# Fitting a helical minibinder to glutaredoxin 1

How does a small protein cover exposed aromatic rings while satisfying the charged groups around them? Rings favor close, nonpolar company, whereas a charge drawn out of water needs a polar partner at the right distance. Our target, glutaredoxin 1 from Francisellaceae, poses both problems to a 68-residue minibinder.

Target sequence: MKVKIYTRNGCPYCVWAKQWFEENNIAFDETIIDDYAQRSKFYDEMNQSGKVIFPISTVPQIFIDDEHIGGFTELKANADKILNKK

Starting binder: GSPSRADIEQAARMYVAEYRRLARENRGNPSEEIRGEADEVYAEFRDAAAEHFDPEEARRYFDEMLAQ

Here is the predicted structure of the unmutated complex.
Amino acid sequence: MKVKIYTRNGCPYCVWAKQWFEENNIAFDETIIDDYAQRSKFYDEMNQSGKVIFPISTVPQIFIDDEHIGGFTELKANADKILNKK
Amino acid sequence: GSPSRADIEQAARMYVAEYRRLARENRGNPSEEIRGEADEVYAEFRDAAAEHFDPEEARRYFDEMLAQ
Repeated sequence: MKVKIYTRNGCPYCVWAKQWFEENNIAFDETIIDDYAQRSKFYDEMNQSGKVIFPISTVPQIFIDDEHIGGFTELKANADKILNKK
Repeated sequence: GSPSRADIEQAARMYVAEYRRLARENRGNPSEEIRGEADEVYAEFRDAAAEHFDPEEARRYFDEMLAQ
């Protein structure tokens, strides 16, 4: 299972998403984008890429095996499905 | 699963604090970038809160906390 998380510092839901993966013993790769201009550019690029299943404007953003899951709410909504894949 | 209402309210306090910090930093040097960052902070709160708050309730709740 390949997990990629895009975050920023000072984001409570970013912390909660990482904690969920840690609690379930799932390794993840984190890219922290603290500079807002770079983060805004990231949203624009992803929204034009065809790689996201809905437009994004926030962090966290989570990809599992290169499939866009969404943010923390979507992670929790798909938790059982993700755990069954491991 | 899903975050509880209490979890969302706790996160809201953290987002409001961040929003206030951005407002303070913007006071001397207003910019569209700082406003955009503040808009993102609110959007993060609202997206996570959507299970427990409709958009109008989320805005009102956030604004009431800011006024405190």

All structures and outcomes here are computed predictions about the interface, not measurements.

The binder's first helix lies against the target's Pro12, Tyr13 and Trp16. Its second helix runs past the target's Tyr36, Arg39, Tyr43 and Thr58, and both helices reach target Arg8. Each variant is made from, and compared with, the best design so far, which we call the baseline.

## The polar contacts and the neighboring rings

Q: Is this binder improved by E44D?

A: It appears not; predicted binding worsens sharply. Binder Glu44, in the second helix, forms a salt bridge with target Arg8 and rests against target Thr58. With aspartate, the binder cannot be placed reliably. The charge is unchanged, so the side chain, one carbon shorter, presumably fits less well.

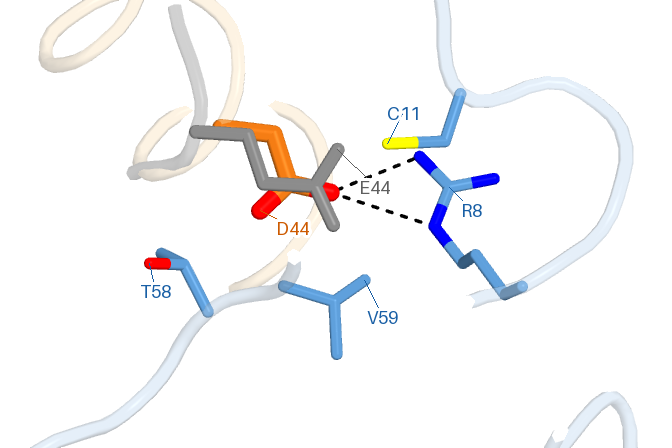
E44D, with the old side chain in gray, the new one in orange, and target Arg8, Cys11, Thr58 and Val59 in blue. These views use one predicted model apiece and draw its polar contacts as dashes; some don't hold up in repeat predictions, and the text doesn't count them.

Q: Would swapping the baseline for the A50R/E51D variant improve our hit?

A: Yes, a predicted improvement. Neither of these binder loop positions has a steady partner beforehand. Now Arg50 lies against target Thr73 and pairs with target Glu74, while Asp51 only grazes Thr73. The new charge pair is a plausible explanation, though the substitutions are not tested separately. Both enter the baseline.

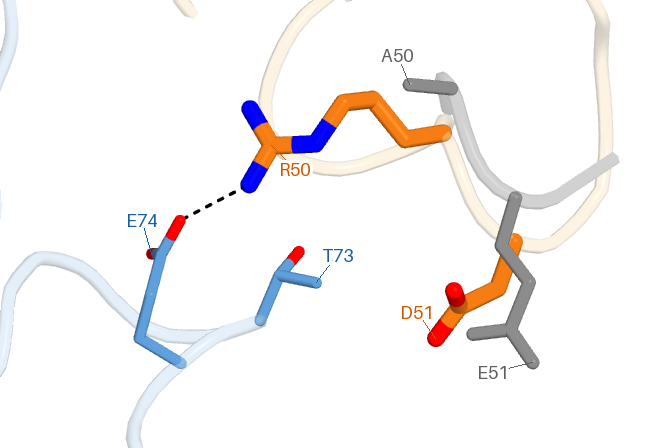
A50R/E51D beside target Thr73 and Glu74.

Q: Assuming the A11S variant were built, would it beat the baseline?

A: Probably not; they are predicted to be about even. In the first helix, Ala11 touches target Pro12. Serine instead hydrogen-bonds to target Tyr13 and contacts both that ring and Trp16. The new bond may merely repay the cost of taking a hydroxyl out of water.

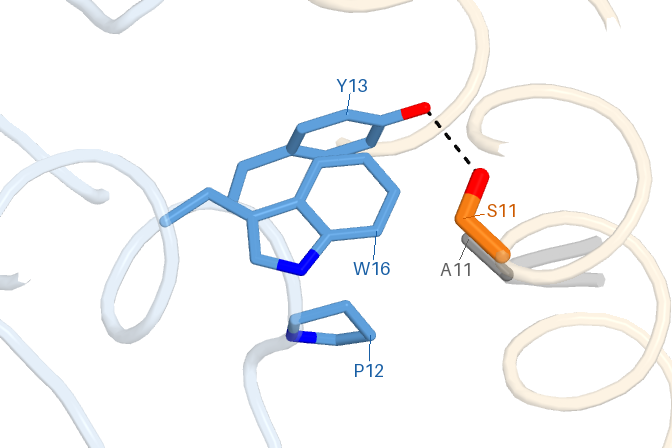
A11S with target Pro12, Tyr13 and Trp16.

Q: Any binding penalty expected from E44V?

A: Yes, a predicted penalty. Valine touches target Tyr13 and Thr58 but cannot pair with Arg8, and binder Asp47 also loses its hydrogen bond to Thr58. Nonpolar contact seems a poor replacement for these polar links.

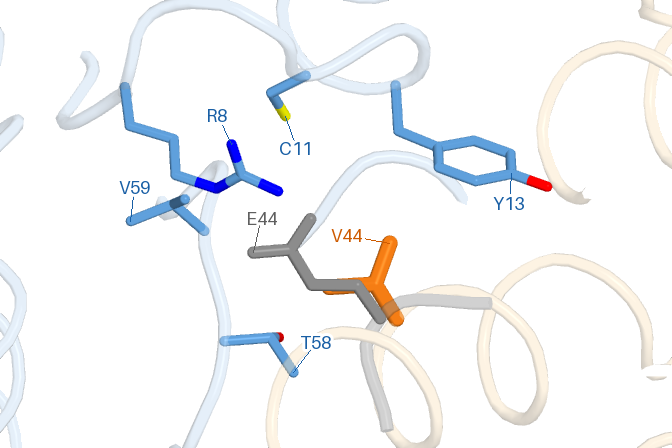
E44V among target Arg8, Tyr13 and Thr58.

Q: Is this binder improved by D7Y?

A: It appears not; predicted binding hardly changes. Asp7, in the first helix, rests on target Trp16, and tyrosine reaches target Tyr13 as well. Binder Ala11 and Ala48 gain contacts with target Tyr13 and Phe72, respectively. More contact does not automatically make a better design.

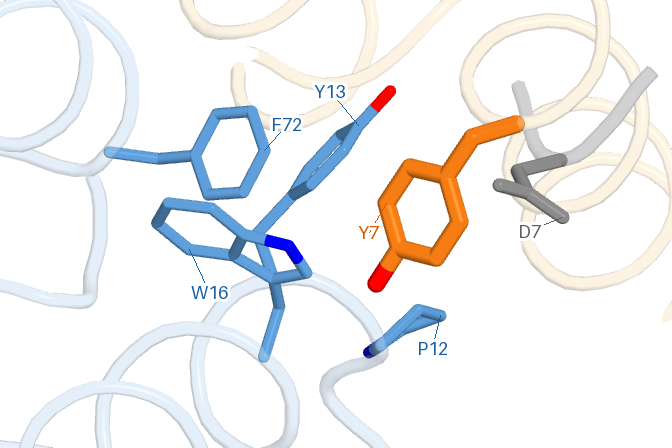
D7Y near target Tyr13, Trp16 and Phe72.

Q: Would trading the baseline for Y15F/E18D improve our hit?

A: No, a predicted setback. In the first helix, Phe15 keeps the tyrosine's contacts with target Pro12 and Tyr13. Asp18, however, gives up the glutamate's salt bridge and only brushes target Arg8 and Gly10. The shorter acid, the missing hydroxyl or both could be responsible.

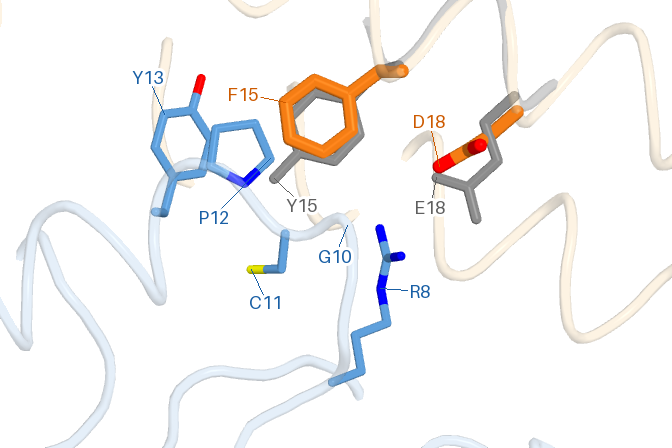
Y15F/E18D facing target Arg8, Gly10, Pro12 and Tyr13.

Q: If the Y15T/E44D variant were built, would it bind better than the baseline?

A: Probably not; it is predicted to fall far short. Binder Thr15 scarcely reaches target Pro12 and Tyr13, and binder Ile8 loses Tyr13 too. Here Asp44 keeps the salt bridge to target Arg8, so aspartate can span that gap. Losing the broad ring probably hurts, but E44D has already fared badly alone.

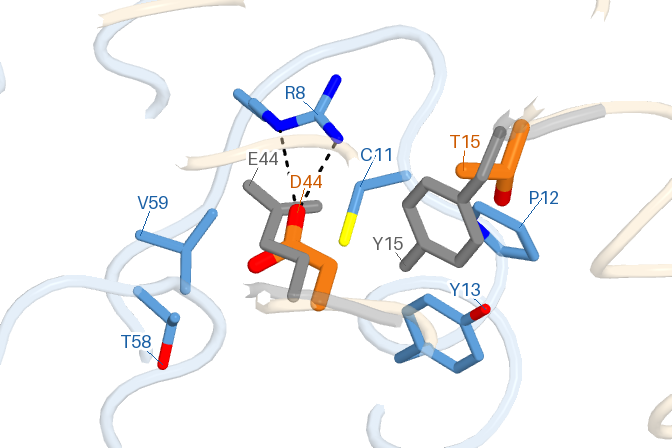
Y15T/E44D with target Arg8, Pro12, Tyr13 and Thr58.

Q: Any binding penalty expected from D7I?

A: None is predicted, and no bonus either. Isoleucine leans on target Trp16 as aspartate does. Nearby contacts shuffle: binder Gln10 gains Trp16 while binder Pro3 loses it. With an acid, an aromatic and a branched hydrocarbon faring alike, position 7 looks tolerant.

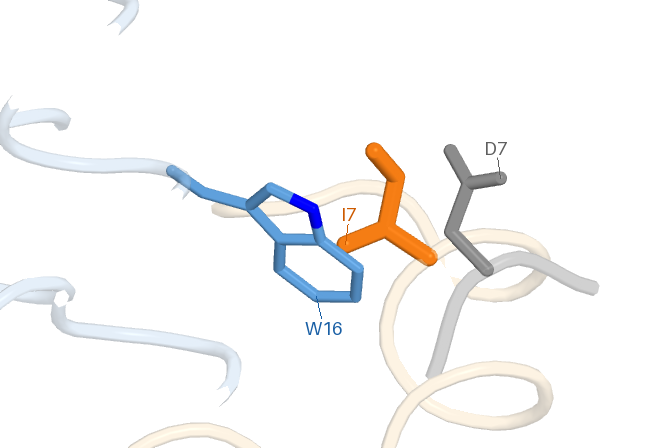
D7I beside target Trp16.

Q: Is this binder improved by A11Y/E37N?

A: It appears not; modelled binding is much worse. Binder Tyr11 reaches target Tyr13, Trp16 and Phe72, while Asn37 keeps target Tyr36 and adds a hydrogen bond to Arg39. Yet binder Pro3, Asp7 and Ile8 each lose a contact with those first three rings. A bulky replacement for Ala11 may displace its neighbors, although neither substitution is isolated.

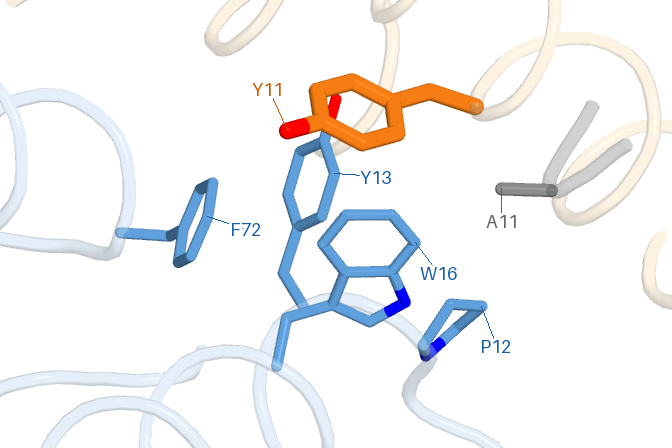
A11Y among target Pro12, Tyr13, Trp16 and Phe72.

Q: Would swapping the baseline for Y15V/R50T improve our hit?

A: No, a large predicted setback. The variant removes both the ring that covers target Pro12 and Tyr13 and the charge that pairs with target Glu74. No dependable arrangement of the complex emerges, so we cannot tell which loss matters more.

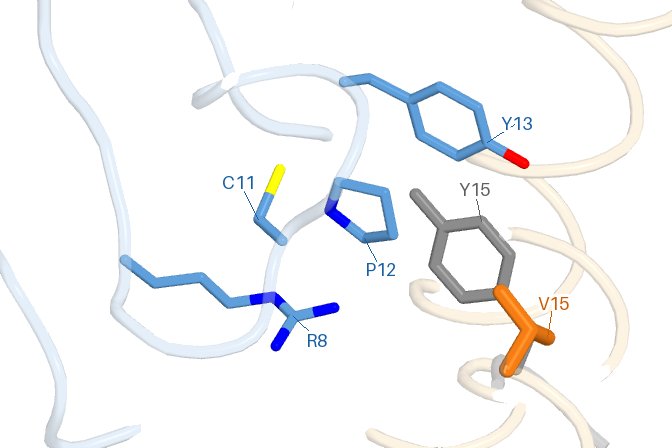
Y15V with target Arg8, Cys11, Pro12 and Tyr13.

## Along the second helix and its surroundings

Q: Assuming the E44I variant were built, would it beat the baseline?

A: Probably not; it is expected to fall far short. Isoleucine has no charge to offer target Arg8, and the binder's placement becomes uncertain. Taken with valine, this suggests that branched hydrocarbons do not suit the position.

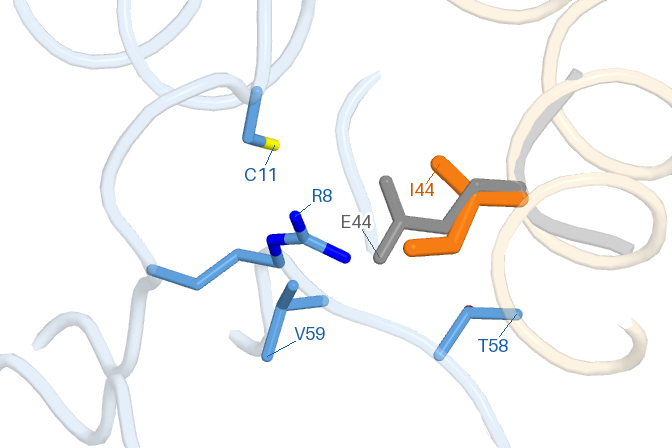
E44I with target Arg8, Cys11, Thr58 and Val59.

Q: Any binding penalty expected from M14Q/E37A?

A: No penalty is computed, nor any bonus. Binder Gln14 touches target Pro12 as methionine does, and Ala37 touches target Tyr36 as glutamate does. Binder Gly36 loses its backbone hydrogen bond to Tyr36, while Ala11 gains target Tyr13. These changes may be minor, or they may cancel.

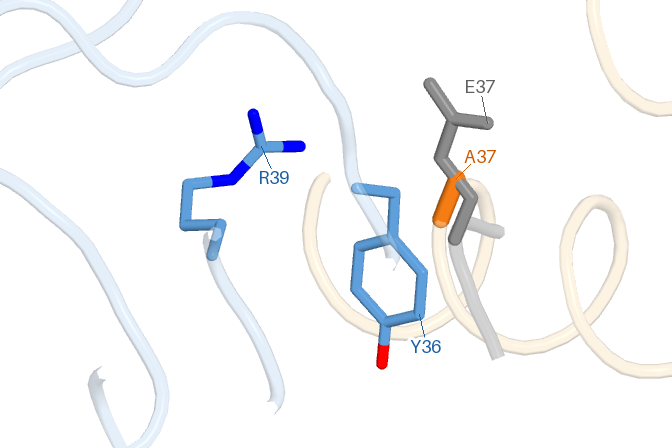
E37A beside target Tyr36 and Arg39.

Q: Is this binder improved by E37I?

A: It appears not; predicted binding worsens. Isoleucine still meets target Tyr36, but binder Gly36 loses its backbone bond there. Binder Pro3 also leaves target Trp16, and Ala11 shifts from target Pro12 to Tyr13. The previous variant loses the same bond without penalty, so the branched side chain may be disturbing the wider fit.

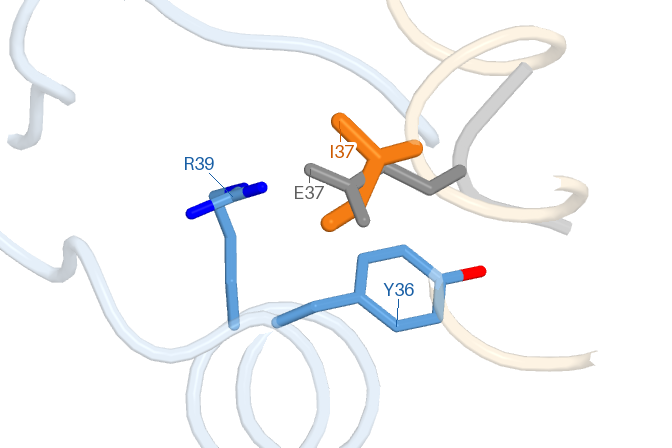
E37I beside target Tyr36 and Arg39.

Q: Would replacing the baseline with V41S/A48G improve our hit?

A: Yes, a large predicted improvement. Binder position 41 has no steady target contact before or after. Ala48 rests on target Tyr13, whereas Gly48 only skims Tyr13, Phe72, Thr73 and Lys76. The gains lie elsewhere: binder Phe45 makes a backbone hydrogen bond to Tyr13, and Glu44 meets target Cys11. Removing a methyl group may let the helix settle closer, but Ser41 could contribute too. Both are carried forward.

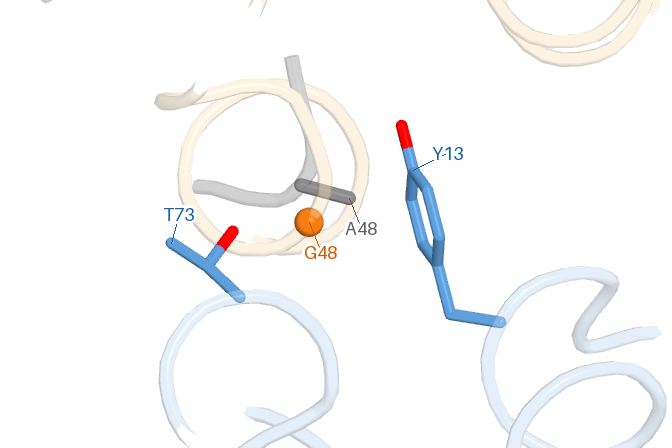
A48G next to target Tyr13 and Thr73.

Q: If the D47S variant were built, would it beat this baseline?

A: Probably not; it is predicted to fall far short. Binder Asp47 hydrogen-bonds to target Thr58 and has a backbone hydrogen bond with target Thr73. Serine keeps only the latter. Its short, neutral side chain apparently cannot stand in for the carboxylate at this target loop.

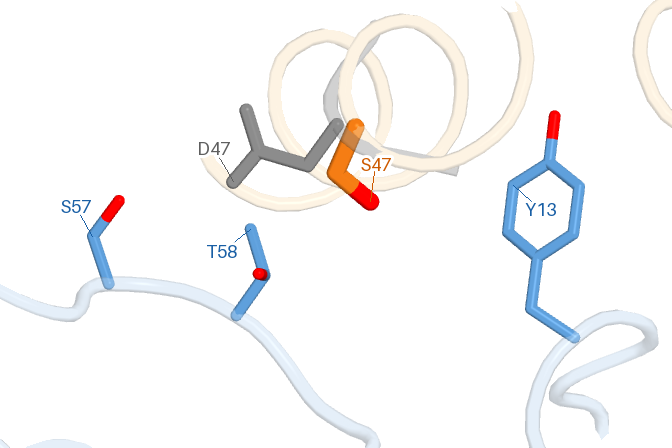
D47S near target Tyr13, Ser57 and Thr58.

Q: Any binding penalty expected from Y15F alone?

A: Yes, a predicted penalty. The ring still lies on target Pro12 and Tyr13, while binder Glu44 loses target Cys11 and leans against Arg8. The tyrosine hydroxyl seems to matter, though the contacts show no hydrogen bond to the target that would explain why.

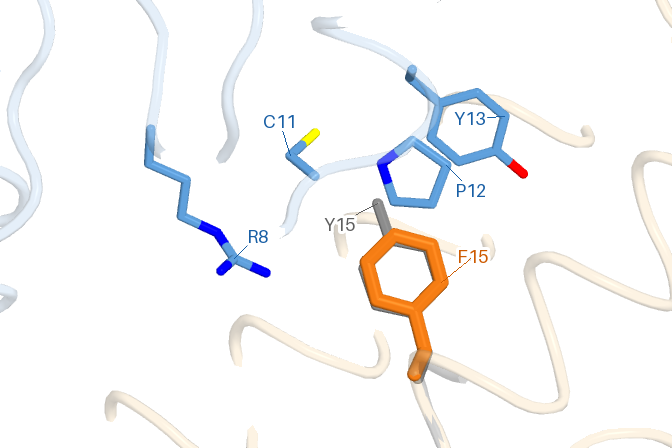
Y15F facing target Arg8, Cys11, Pro12 and Tyr13.

Q: Is this binder improved by E40W?

A: It appears not; computed binding worsens greatly. Binder Glu40 nestles among target Tyr36, Arg39 and Tyr43, forming a salt bridge with Arg39 and a hydrogen bond with Tyr43. Tryptophan retains only Tyr36. Other losses include the bridge from binder Glu18 to target Arg8, suggesting that the bulky ring also unsettles the wider interface.

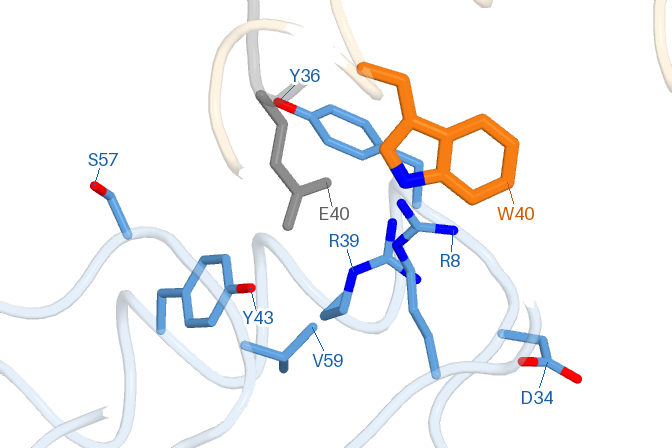
E40W among target Tyr36, Arg39 and Tyr43.

Q: Would swapping the baseline for I8V/E44D improve our hit?

A: No, a predicted setback. Binder Ile8 sits against target Tyr13 and Trp16, which valine hardly reaches. Asp44 keeps the bridge to target Arg8 and bonds to the backbone of Val59, but gives up Cys11 and Thr58. Binder Asp47 also comes near the like charge of target Glu74. Either shortened side chain could contribute.

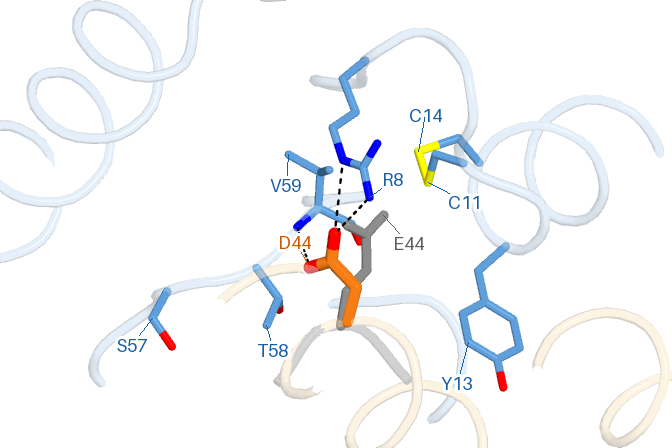
E44D with target Arg8, Cys11, Thr58 and Val59.

## Behind the interface: the third helix

Q: Assuming the Y61L variant were built, would it beat the baseline?

A: Most likely, yes; predicted binding improves. Neither tyrosine nor leucine at this binder position makes steady contact with the target, so the contacts do not explain the gain. Leucine might alter how the binder's own helices fit together. The substitution is kept.

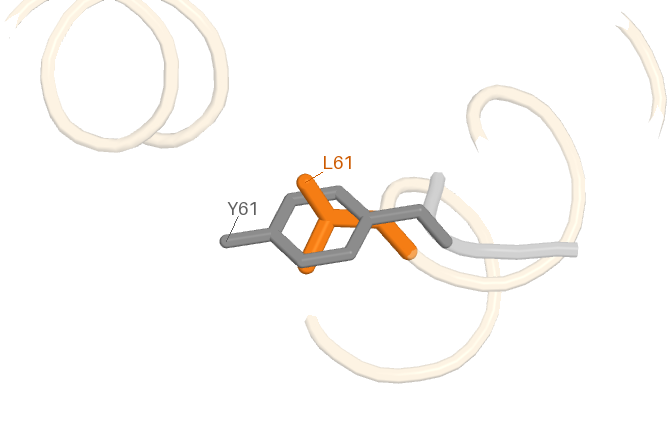
Y61L, with no target residue close enough to be drawn.

## What this target asks of a binder

The best design overall carries V41S/A48G/A50R/E51D/Y61L. Its interface is modelled with confidence, and its predicted binding is far better than that of the starting binder.

Final binder: GSPSRADIEQAARMYVAEYRRLARENRGNPSEEIRGEADESYAEFRDGARDHFDPEEARRLFDEMLAQ

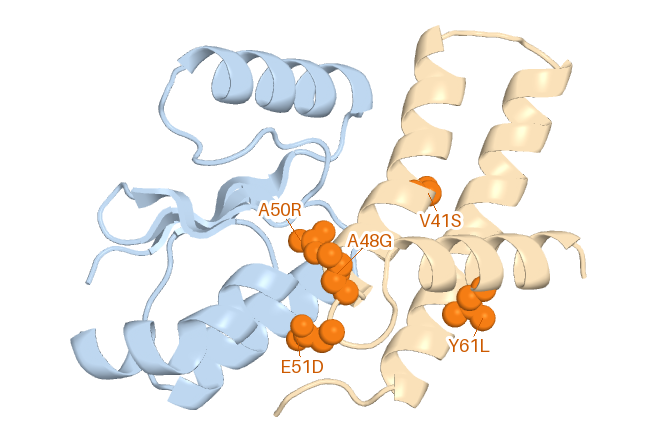
The final complex, with the target in pale blue, the binder in pale orange, and side chains that differ from the start as orange spheres.

The predictions favor a row of well-placed acids on the binder's second helix: Glu40 for target Arg39 and Tyr43, Glu44 for target Arg8, and Asp47 for target Thr58. Binder Glu18 approaches Arg8 from the first helix. In the final model, the binder's loop adds complementary charges, with Arg50 paired to target Glu74 and Asp51 to target Lys76.

Over the target's Pro12, Tyr13 and Trp16, they favor a full tyrosine at binder position 15 and, on less direct evidence, isoleucine at 8 and a small residue at 11. They also favor Gly48 together with Ser41, and Leu61 away from the contact surface. Binder position 7 accepts varied chemistry, and Gln14 with Ala37 is tolerated.

The changes to avoid, by these predictions, are shortening Glu44 or making it nonpolar, replacing Glu40 with a bulky ring or Asp47 with serine, trimming Tyr15, and placing isoleucine at 37. This target appears to reward polar groups with the right reach and a close fit around its rings more than added bulk.